The target was the small ribosomal subunit protein uS7cz/uS7cy of Welwitschia mirabilis: MSRRNTAKKTKRTEKSDPIYQSRLVNMVLNRIIKHGKKSLAYRILYRAMKQIQQKTEKNPLLVLRQAIKEVTPRLIVKSRRKSGSTYQVPFEIKPNQGKILAIRWLLEASRKRLGPNMESKFSSELIDATKGKGKAIRKKEETHKMAEANRAFADYL

The starting design was an 85-residue minibinder: MSEEALRVLEEIVELVERVYRRRITEPIRRTIELEGGEILEVILRLRRNYVQVNLRKRGRSLELRFYRDEEEGVWLIRVARARRQ

This is the structural model for those sequences.
């Protein structure tokens, strides 16, 4: 009587995007989605990927992977508060969490670019990131410089 | 980061905060005793866009710059110079 199909709990398969069948692309989609508007996020991302192919004549998935790799931090800083003073302390970050942060920085940098639409701004930022350029790369570099400065101080002692 | 490094950093940040908020223009000199008895000299100077902190101990020196990030309410630390003598 309470016999339900729910007794069959299948652990979930990882999700991939429908076109490139890539977990990384799905991670980017999840960061673009606003208010559950999944179709808009797909449109923005796939148009950006198409622009990458048109602009670079390279596999846009490989460009996306390289851009995220270049922006992924290995070290970050976190604020620490003690006795009313706030200061930053370096932390090593796991690769998966670093990729999430890289995607966030790339999207934030894209929004600040000049351009006609988000897909054009995102494709340009991704391409620039593969060349070591753009605001997302600068954010990663500044974060590493702050973390490395704190490490240099600790090592000096 | 070691416990000693965190304690020393806290002492330095407190001095940096004081120099910055009170706009102290003359150099501030302090010493901090490290574990093992070694003495760390700390010299702070207010600059236009940061507080300069020079650290010195036997045969080594390090210059740090503390920038205030007003939006986040934190100090950002950069290494400006390190010397082995």
């Amino acid at each position: 009587m309470s016999r339900r199909n729910t007794a069959k709990k299948t652990k979930r398969t990882e999700k991939s995007d429908p076109i490139y069948q890539s977990r990384l692309v799905n991670m980017v989609l999840n960061r673009i989605i606003k208010h559950g508007k999944k179709s808009l996020a797909y449109r923005i991302l796939y148009r950006a990927m198409k622009q990458i192919q048109q602009k670079t004549e390279k596999n846009p998935l490989l460009v996306l992977r390289q851009a995220i790799k270049e922006v992924t931090p290995r070290l970050i800083v976190k604020s620490r508060r003690k006795s009313g003073s706030t200061y930053q302390v370096p932390f090593e970050i796991k690769p998966n969490q670093g990729k999430i942060l890289a995607i966030r920085w790339l999207l934030e940098a894209s929004r600040k670019r000049l351009g006609p639409n988000m897909e054009s701004k995102f494709s340009s930022e991704l391409i620039d990131a593969t060349k070591g350029k753009g605001k997302a790369i600068r954010k990663k570099e500044e974060t590493h410089k702050m973390a490395e400065a704190n490490r240099a101080f600790a090592d000096y002692l | 980061m070691s416990e000693e490094a965190l304690r020393v950093l806290e002492e330095i940040v407190e001095l940096v905060e004081r120099v910055y908020r009170r706009r102290i223009t003359e150099p501030i000199r302090r010493t901090i005793e490290l574990e093992g008895g070694e003495i760390l000299e700390v010299i702070l100077r207010l600059r236009r866009n940061y507080v300069q902190v020079n650290l010195r101990k036997r045969g080594r020196s390090l210059e740090l710059r503390f920038y205030r990030d007003e939006e986040e309410g934190v100090w950002l630390i950069r290494v400006a110079r390190a010397r082995r003598q």

The site had two parts. One was an extended stretch of the target around Lys82, Tyr87 and Val89. The other was its C-terminal helix and tail, running from Glu142 through Ala149, Phe153 and Tyr156 to Leu157. The binder's first helix reached both, while its strands lay mainly against the second. Each mutant was compared with the incumbent, the best design up to that point. All structures and binding outcomes here were computed, and none was measured.

## Mutant 1

The substitution p.Glu10Asp shortened a helix residue that formed a salt bridge with target Lys82 and a hydrogen bond with Tyr87. The predicted change in binding was an increase, and the mutant became the incumbent. Asp10 retained contact with both target residues but switched its salt bridge to Arg80. The shorter side chain probably placed its negative charge better between the two basic residues.

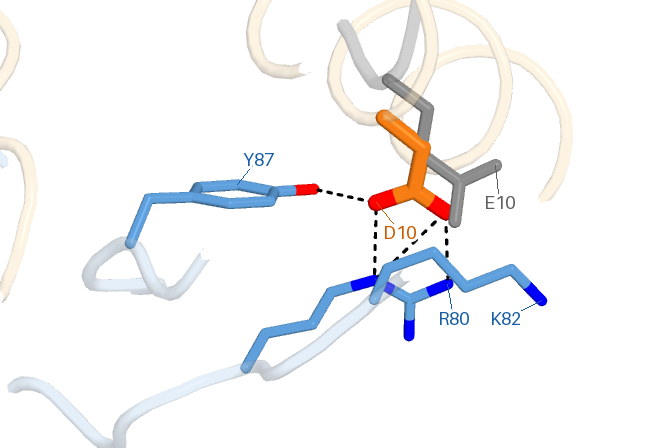
The p.Glu10Asp substitution beside target Arg80, Lys82 and Tyr87, with the old side chain gray, the new one orange and target residues blue. Here and below, any dashes link polar atoms that lie close in one sampled model; a bond that most other predictions lack is treated as absent in the text.

## Mutant 2

In p.Val13Glu + p.Leu55Val, the helical valine had rested on target Tyr87, and the strand leucine on Phe153 and Tyr156. Once these were replaced, the binder was predicted to bind far more loosely, and the mutant was discarded. No reliable binding arrangement emerged. Either a charge against an aromatic ring or a shortened hydrophobic side chain could have been responsible.

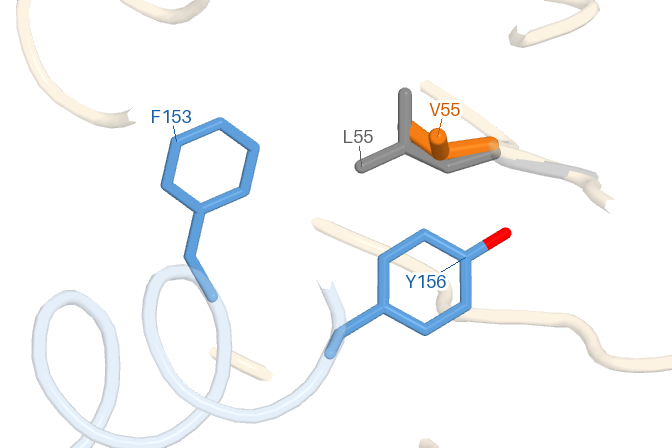
The p.Leu55Val substitution near target Phe153 and Tyr156, with the mutant superimposed on the incumbent's pose.

## Mutant 3

The pair p.Ile77Leu + p.Val79Lys altered the fifth strand, where Ile77 only grazed the target and Val79 lay against target Ala149. With both, the modelled binder appeared to bind more tightly, and it became the incumbent. Leu77 settled onto target Ala149 and Asn150, Lys79 reached Ala149 and Ala152, and binder Leu64 met target Phe153. The sheet apparently fitted the target helix more closely, though neither substitution could be credited alone.

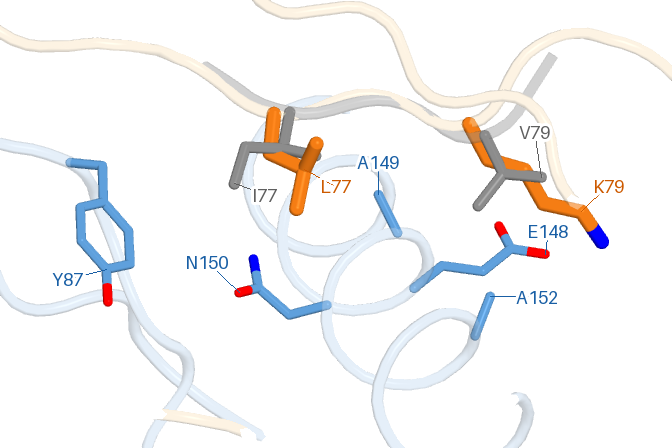
The p.Ile77Leu + p.Val79Lys substitutions near target Ala149, Asn150 and Ala152.

## Mutant 4

Next came p.Val13Tyr + p.Glu14His + p.Lys57Gln + p.Lys79Leu. Val13 touched target Tyr87, Glu14 skimmed Ser83 and Ser85, Lys57 held Tyr156 and Leu157, and Lys79 lay on Ala149 and Ala152. The computed effect on binding was a decrease, so the incumbent stayed. Tyr13 and Leu79 preserved the old contacts, and His14 made no lasting one. Gln57 lost the side-chain hydrogen bond to the backbone of target Tyr156, one plausible cause among several.

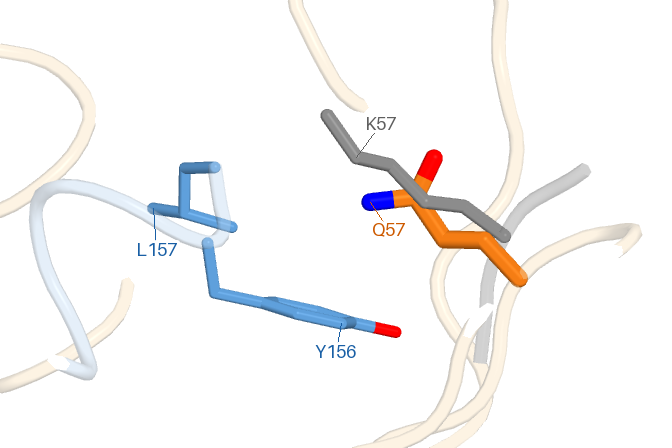
The p.Lys57Gln substitution beside target Tyr156 and Leu157.

## Mutant 5

In p.Leu9Tyr + p.Asp10Met + p.Arg60Thr + p.Val74Ser, Leu9 had bridged target Tyr87 and Phe153, Asp10 had engaged Arg80, Lys82 and Tyr87, Arg60 had hydrogen-bonded to Tyr156, and Val74 had touched Thr86. After these substitutions, looser binding was predicted, and none was kept. The other new residues retained their partners, but Met10 made neither the salt bridge nor the hydrogen bond. Losing the carboxylate was a likely contributor.

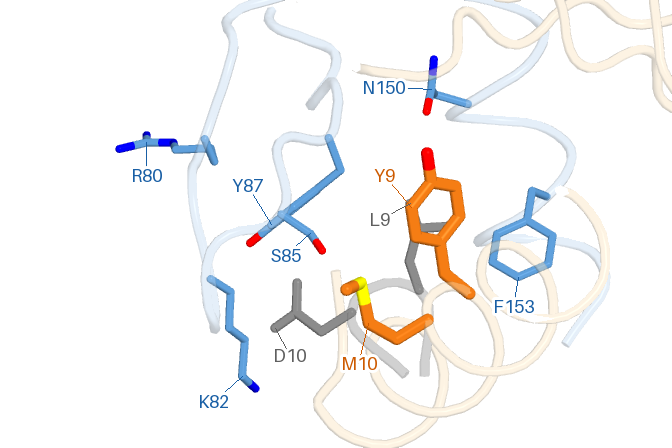
The p.Leu9Tyr + p.Asp10Met substitutions near target Arg80, Lys82, Tyr87 and Phe153.

## Mutant 6

The pair p.Asp10Glu + p.Arg78Phe restored the original residue at position 10 and replaced an arginine lying against target Lys145. With these, the binder appeared in the model to bind less tightly, and the incumbent stood. Phe78 spread over target Glu142, Lys145 and Met146, but Glu10 touched only Lys82. The added packing probably failed to repay the lost polar bonds, consistent with the first mutant.

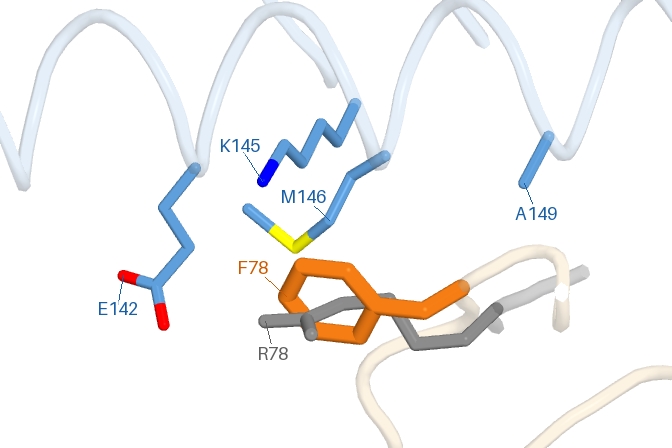
The p.Arg78Phe substitution beside target Glu142, Lys145 and Met146.

## Mutant 7

In p.Glu17Asp + p.Arg78Met, the glutamate had brushed target Ser85, and the arginine had rested on Lys145. Predicted binding increased, giving a new incumbent. Asp17 packed against target Ser85 and Met78 against Met146, while binder Ala80 replaced Lys79 against target Ala149. Exchanging a positive charge beside a lysine for a flexible nonpolar chain may have helped, although Asp17 could have contributed too.

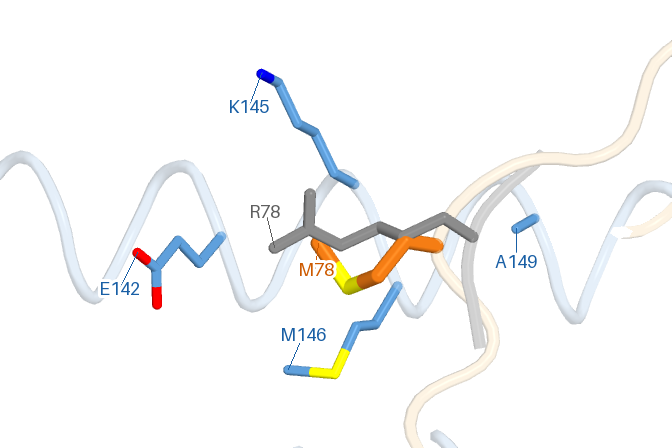
The p.Arg78Met substitution near target Glu142, Lys145 and Met146.

## Mutant 8

The pair p.Ile12Leu + p.Arg29Tyr changed one residue touching target Phe153 and one with no stable target contact. So modified, the binder was expected to bind about as before, and the incumbent was retained. Leu12 still met the ring, and Tyr29 stayed out of the interface. Either aliphatic isomer seemed adequate at position 12.

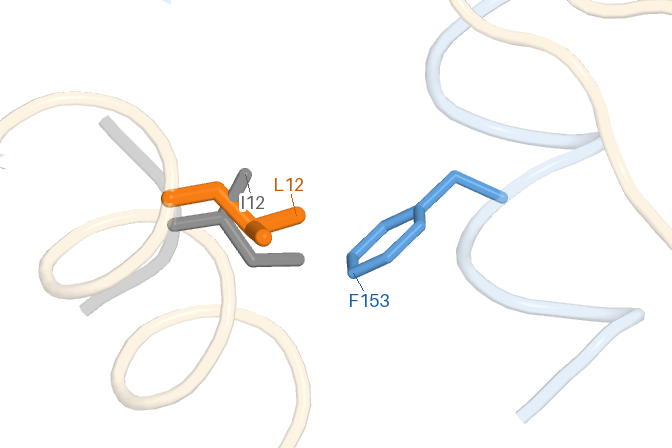
The p.Ile12Leu substitution beside target Phe153.

## Mutant 9

The substitution p.Ala82Arg affected a fifth-strand residue that made no lasting contact with the target. With it, the modelled binder appeared to bind less tightly, and it was set aside. The arginine found no partner either, and target Ala149 passed from binder Ala80 back to Lys79. These contacts did not explain the decline.

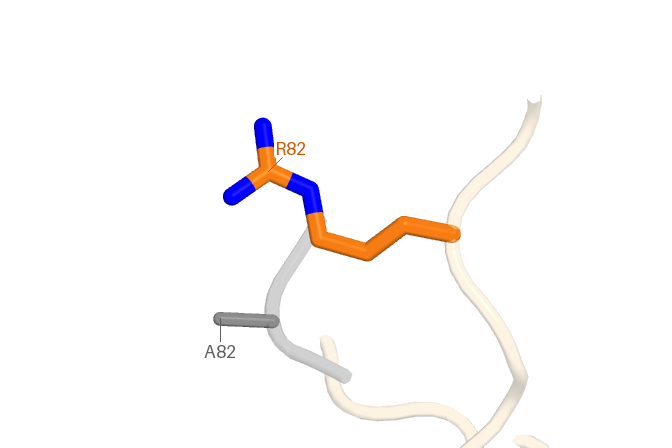
The p.Ala82Arg substitution, with the old binder superimposed on the new pose and no target residue near enough to draw.

## Mutant 10

The substitution p.Leu55Phe enlarged the residue lying against target Phe153 and Tyr156. The predicted change was a large decrease in binding, and the leucine stayed. Phe55 kept both partners, but binder Val8, Ile12 and Leu77 lost their packing against target Leu157, Phe153 and Ala149, respectively. The ring probably crowded a closely fitted hydrophobic cluster. Together with the earlier valine mutant, this suggested a narrow size preference.

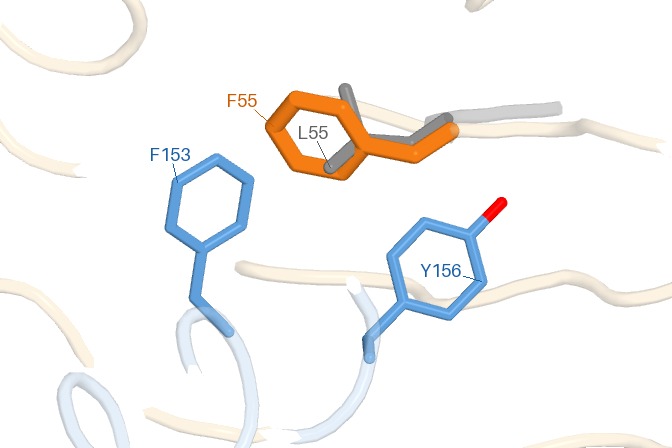
The p.Leu55Phe substitution beside target Phe153 and Tyr156.

## Mutant 11

In p.Ile43Thr + p.Ser61Leu + p.Leu62Met + p.Leu76Asn, Ile43 had no steady target contact, Ser61 grazed target Tyr156, Leu62 touched Phe153 and Tyr156, and Leu76 touched Gln88 and Met146. Once all four were introduced, tighter binding was predicted, and the mutant became the incumbent. Met62 lay on target Ala152 and Tyr156, Asn76 kept only Met146, and positions 43 and 61 remained peripheral. Binder Leu6 also gained a backbone hydrogen bond with target Tyr87. A subtle reseating seemed likely, but its source was unresolved.

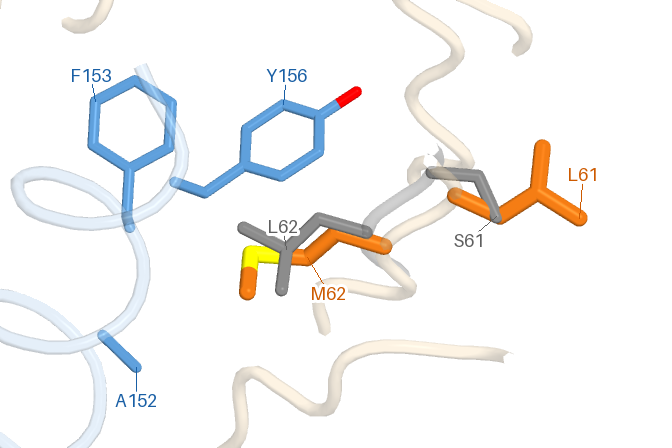
The p.Leu62Met + p.Ser61Leu substitutions near target Ala152, Phe153 and Tyr156.

## Mutant 12

The substitution p.Ala5Gly removed a methyl group that skimmed target Phe153, Ala154 and Leu157. With glycine, the modelled binder appeared to bind about as tightly, and alanine was kept. Gly5 still lightly touched target Phe153 and Leu157, suggesting that the methyl group had contributed little.

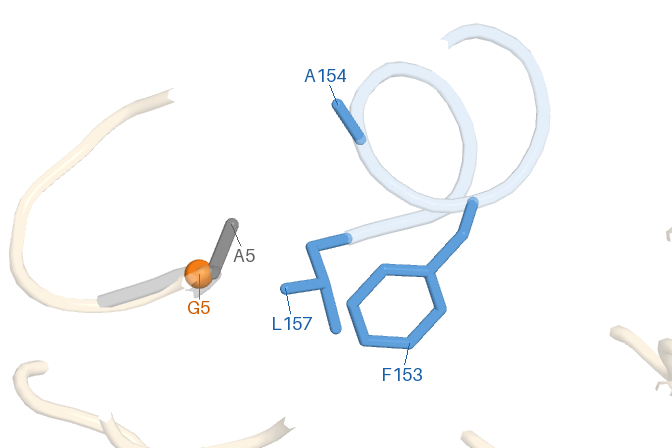
The p.Ala5Gly substitution near target Phe153, Ala154 and Leu157.

## Mutant 13

In p.Asp10Asn + p.Leu40Val + p.Met78His + p.Lys79Arg, Asp10 had bonded to target Arg80 and Tyr87, Leu40 had touched Tyr156, Met78 had covered Glu142 and Met146, and Lys79 had grazed Ala149. Computed binding fell sharply, and the mutant was rejected. Asn10 merely rested on target Tyr87, Val40 no longer reached Tyr156, His78 kept only Met146, and Arg79 remained marginal. Asparagine matches aspartate in size, so the missing charge was a suspect, alongside the thinner packing.

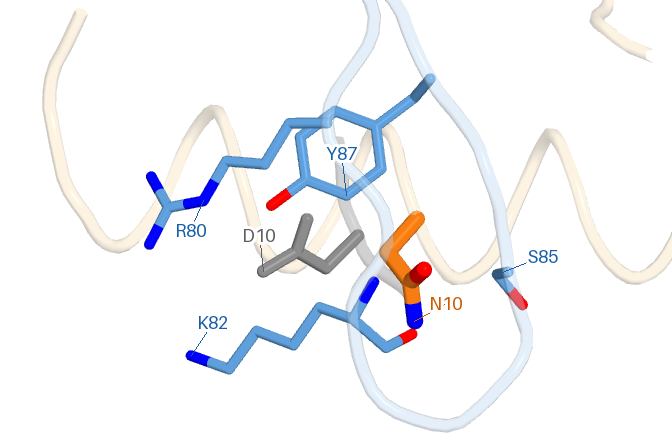
The p.Asp10Asn substitution near target Arg80, Lys82 and Tyr87.

## Mutant 14

The substitution p.Lys79Leu, now made alone, replaced a residue in only faint contact with target Ala149. After the exchange, the binder was predicted to bind much as before, and the incumbent remained. Leu79 was equally peripheral, so the lysine's charge seemed unimportant in this background.

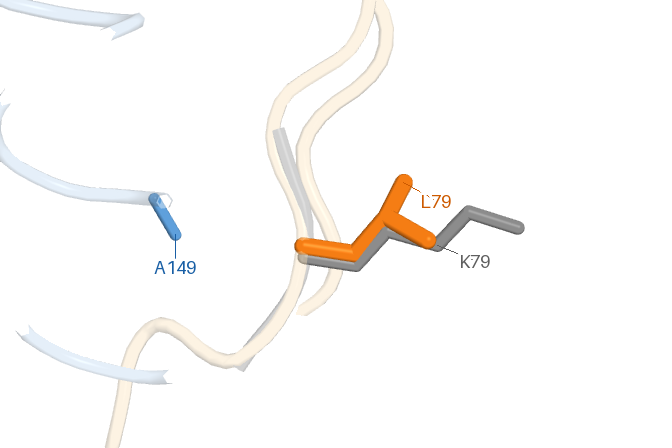
The p.Lys79Leu substitution near target Ala149.

## Mutant 15

In p.Met62Arg + p.Leu77Tyr, the methionine had lain on target Ala152 and Tyr156, and the leucine on Ala149 and Asn150. With both replaced, the modelled binder appeared to bind far less tightly, and neither change was kept. Arg62 hydrogen-bonded to the backbone of target Ala152, and Tyr77 to Asn150. However, binder Leu6 and Asp10 lost their backbone hydrogen bonds with target Tyr87. The bulkier side chains may have pushed the binder out of position.

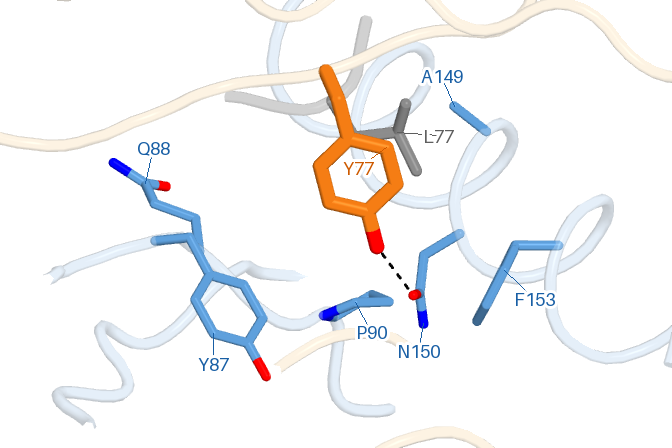
The p.Leu77Tyr substitution near target Tyr87, Ala149, Asn150 and Phe153.

## Mutant 16

The pair p.Asp10Thr + p.Leu77Asp replaced the partner of target Arg80, Lys82 and Tyr87 and the residue covering Ala149 and Asn150. The predicted result was a large decrease in binding, leaving the incumbent in place. Thr10 kept a hydrogen bond to target Tyr87 but made no salt bridge, and Asp77 only brushed Met146. Both halves of the interface were probably weakened, one by losing a charge and the other by gaining one where nonpolar packing had been.

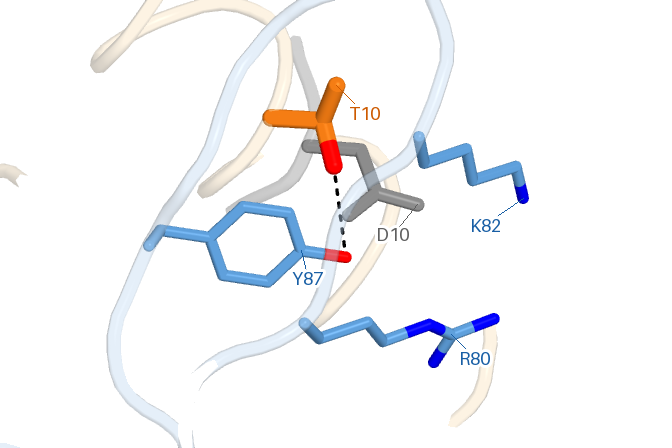
The p.Asp10Thr substitution near target Arg80, Lys82 and Tyr87.

## What the predictions favored

The best design was mutant 11, which also carried the substitutions of mutants 1, 3 and 7: MSEEALRVLDEIVELVDRVYRRRITEPIRRTIELEGGEILEVTLRLRRNYVQVNLRKRGRLMELRFYRDEEEGVWNLMKARARRQ

Its interface was modelled with confidence, and it was predicted to bind far better than the starting design.

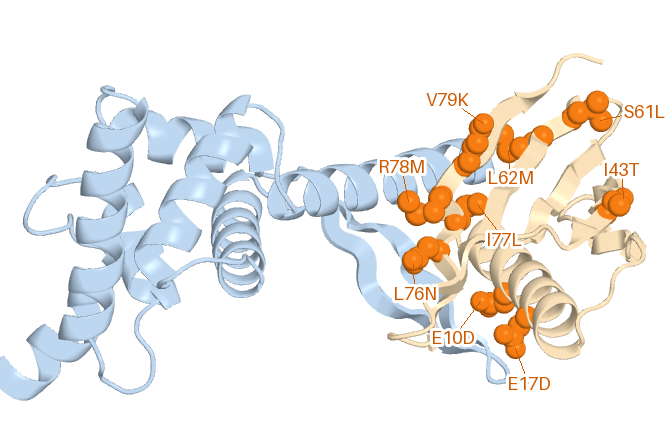
The final complex, with the target pale blue, the binder pale orange and side chains differing from the start shown as orange spheres.

At target Arg80, Lys82 and Tyr87, the predictions favored a short acidic side chain from binder position 10. Aspartate outperformed glutamate directly, and every mutant with a neutral residue there fared worse, though each carried other substitutions. Nearby, binder Trp75 paired its backbone with target Thr86 and Gln88, and Leu6, Leu9 and Val13 supplied nonpolar packing.

At the target's C-terminus, the predictions favored medium-sized hydrophobic side chains: binder Val8, Leu9, Ile12, Leu40, Leu55, Met62 and Leu64 around target Phe153, Tyr156 and Leu157, with Leu77 over Ala149 and Met78 over Met146. Binder Lys57 and Arg60 added hydrogen bonds to the target's terminal backbone. Binder positions 5, 12, 29 and 79 tolerated some variation. The predictions argued against removing the charge at position 10 or placing a ring at 55 and, less conclusively, against bulky or charged residues at 62 and 77.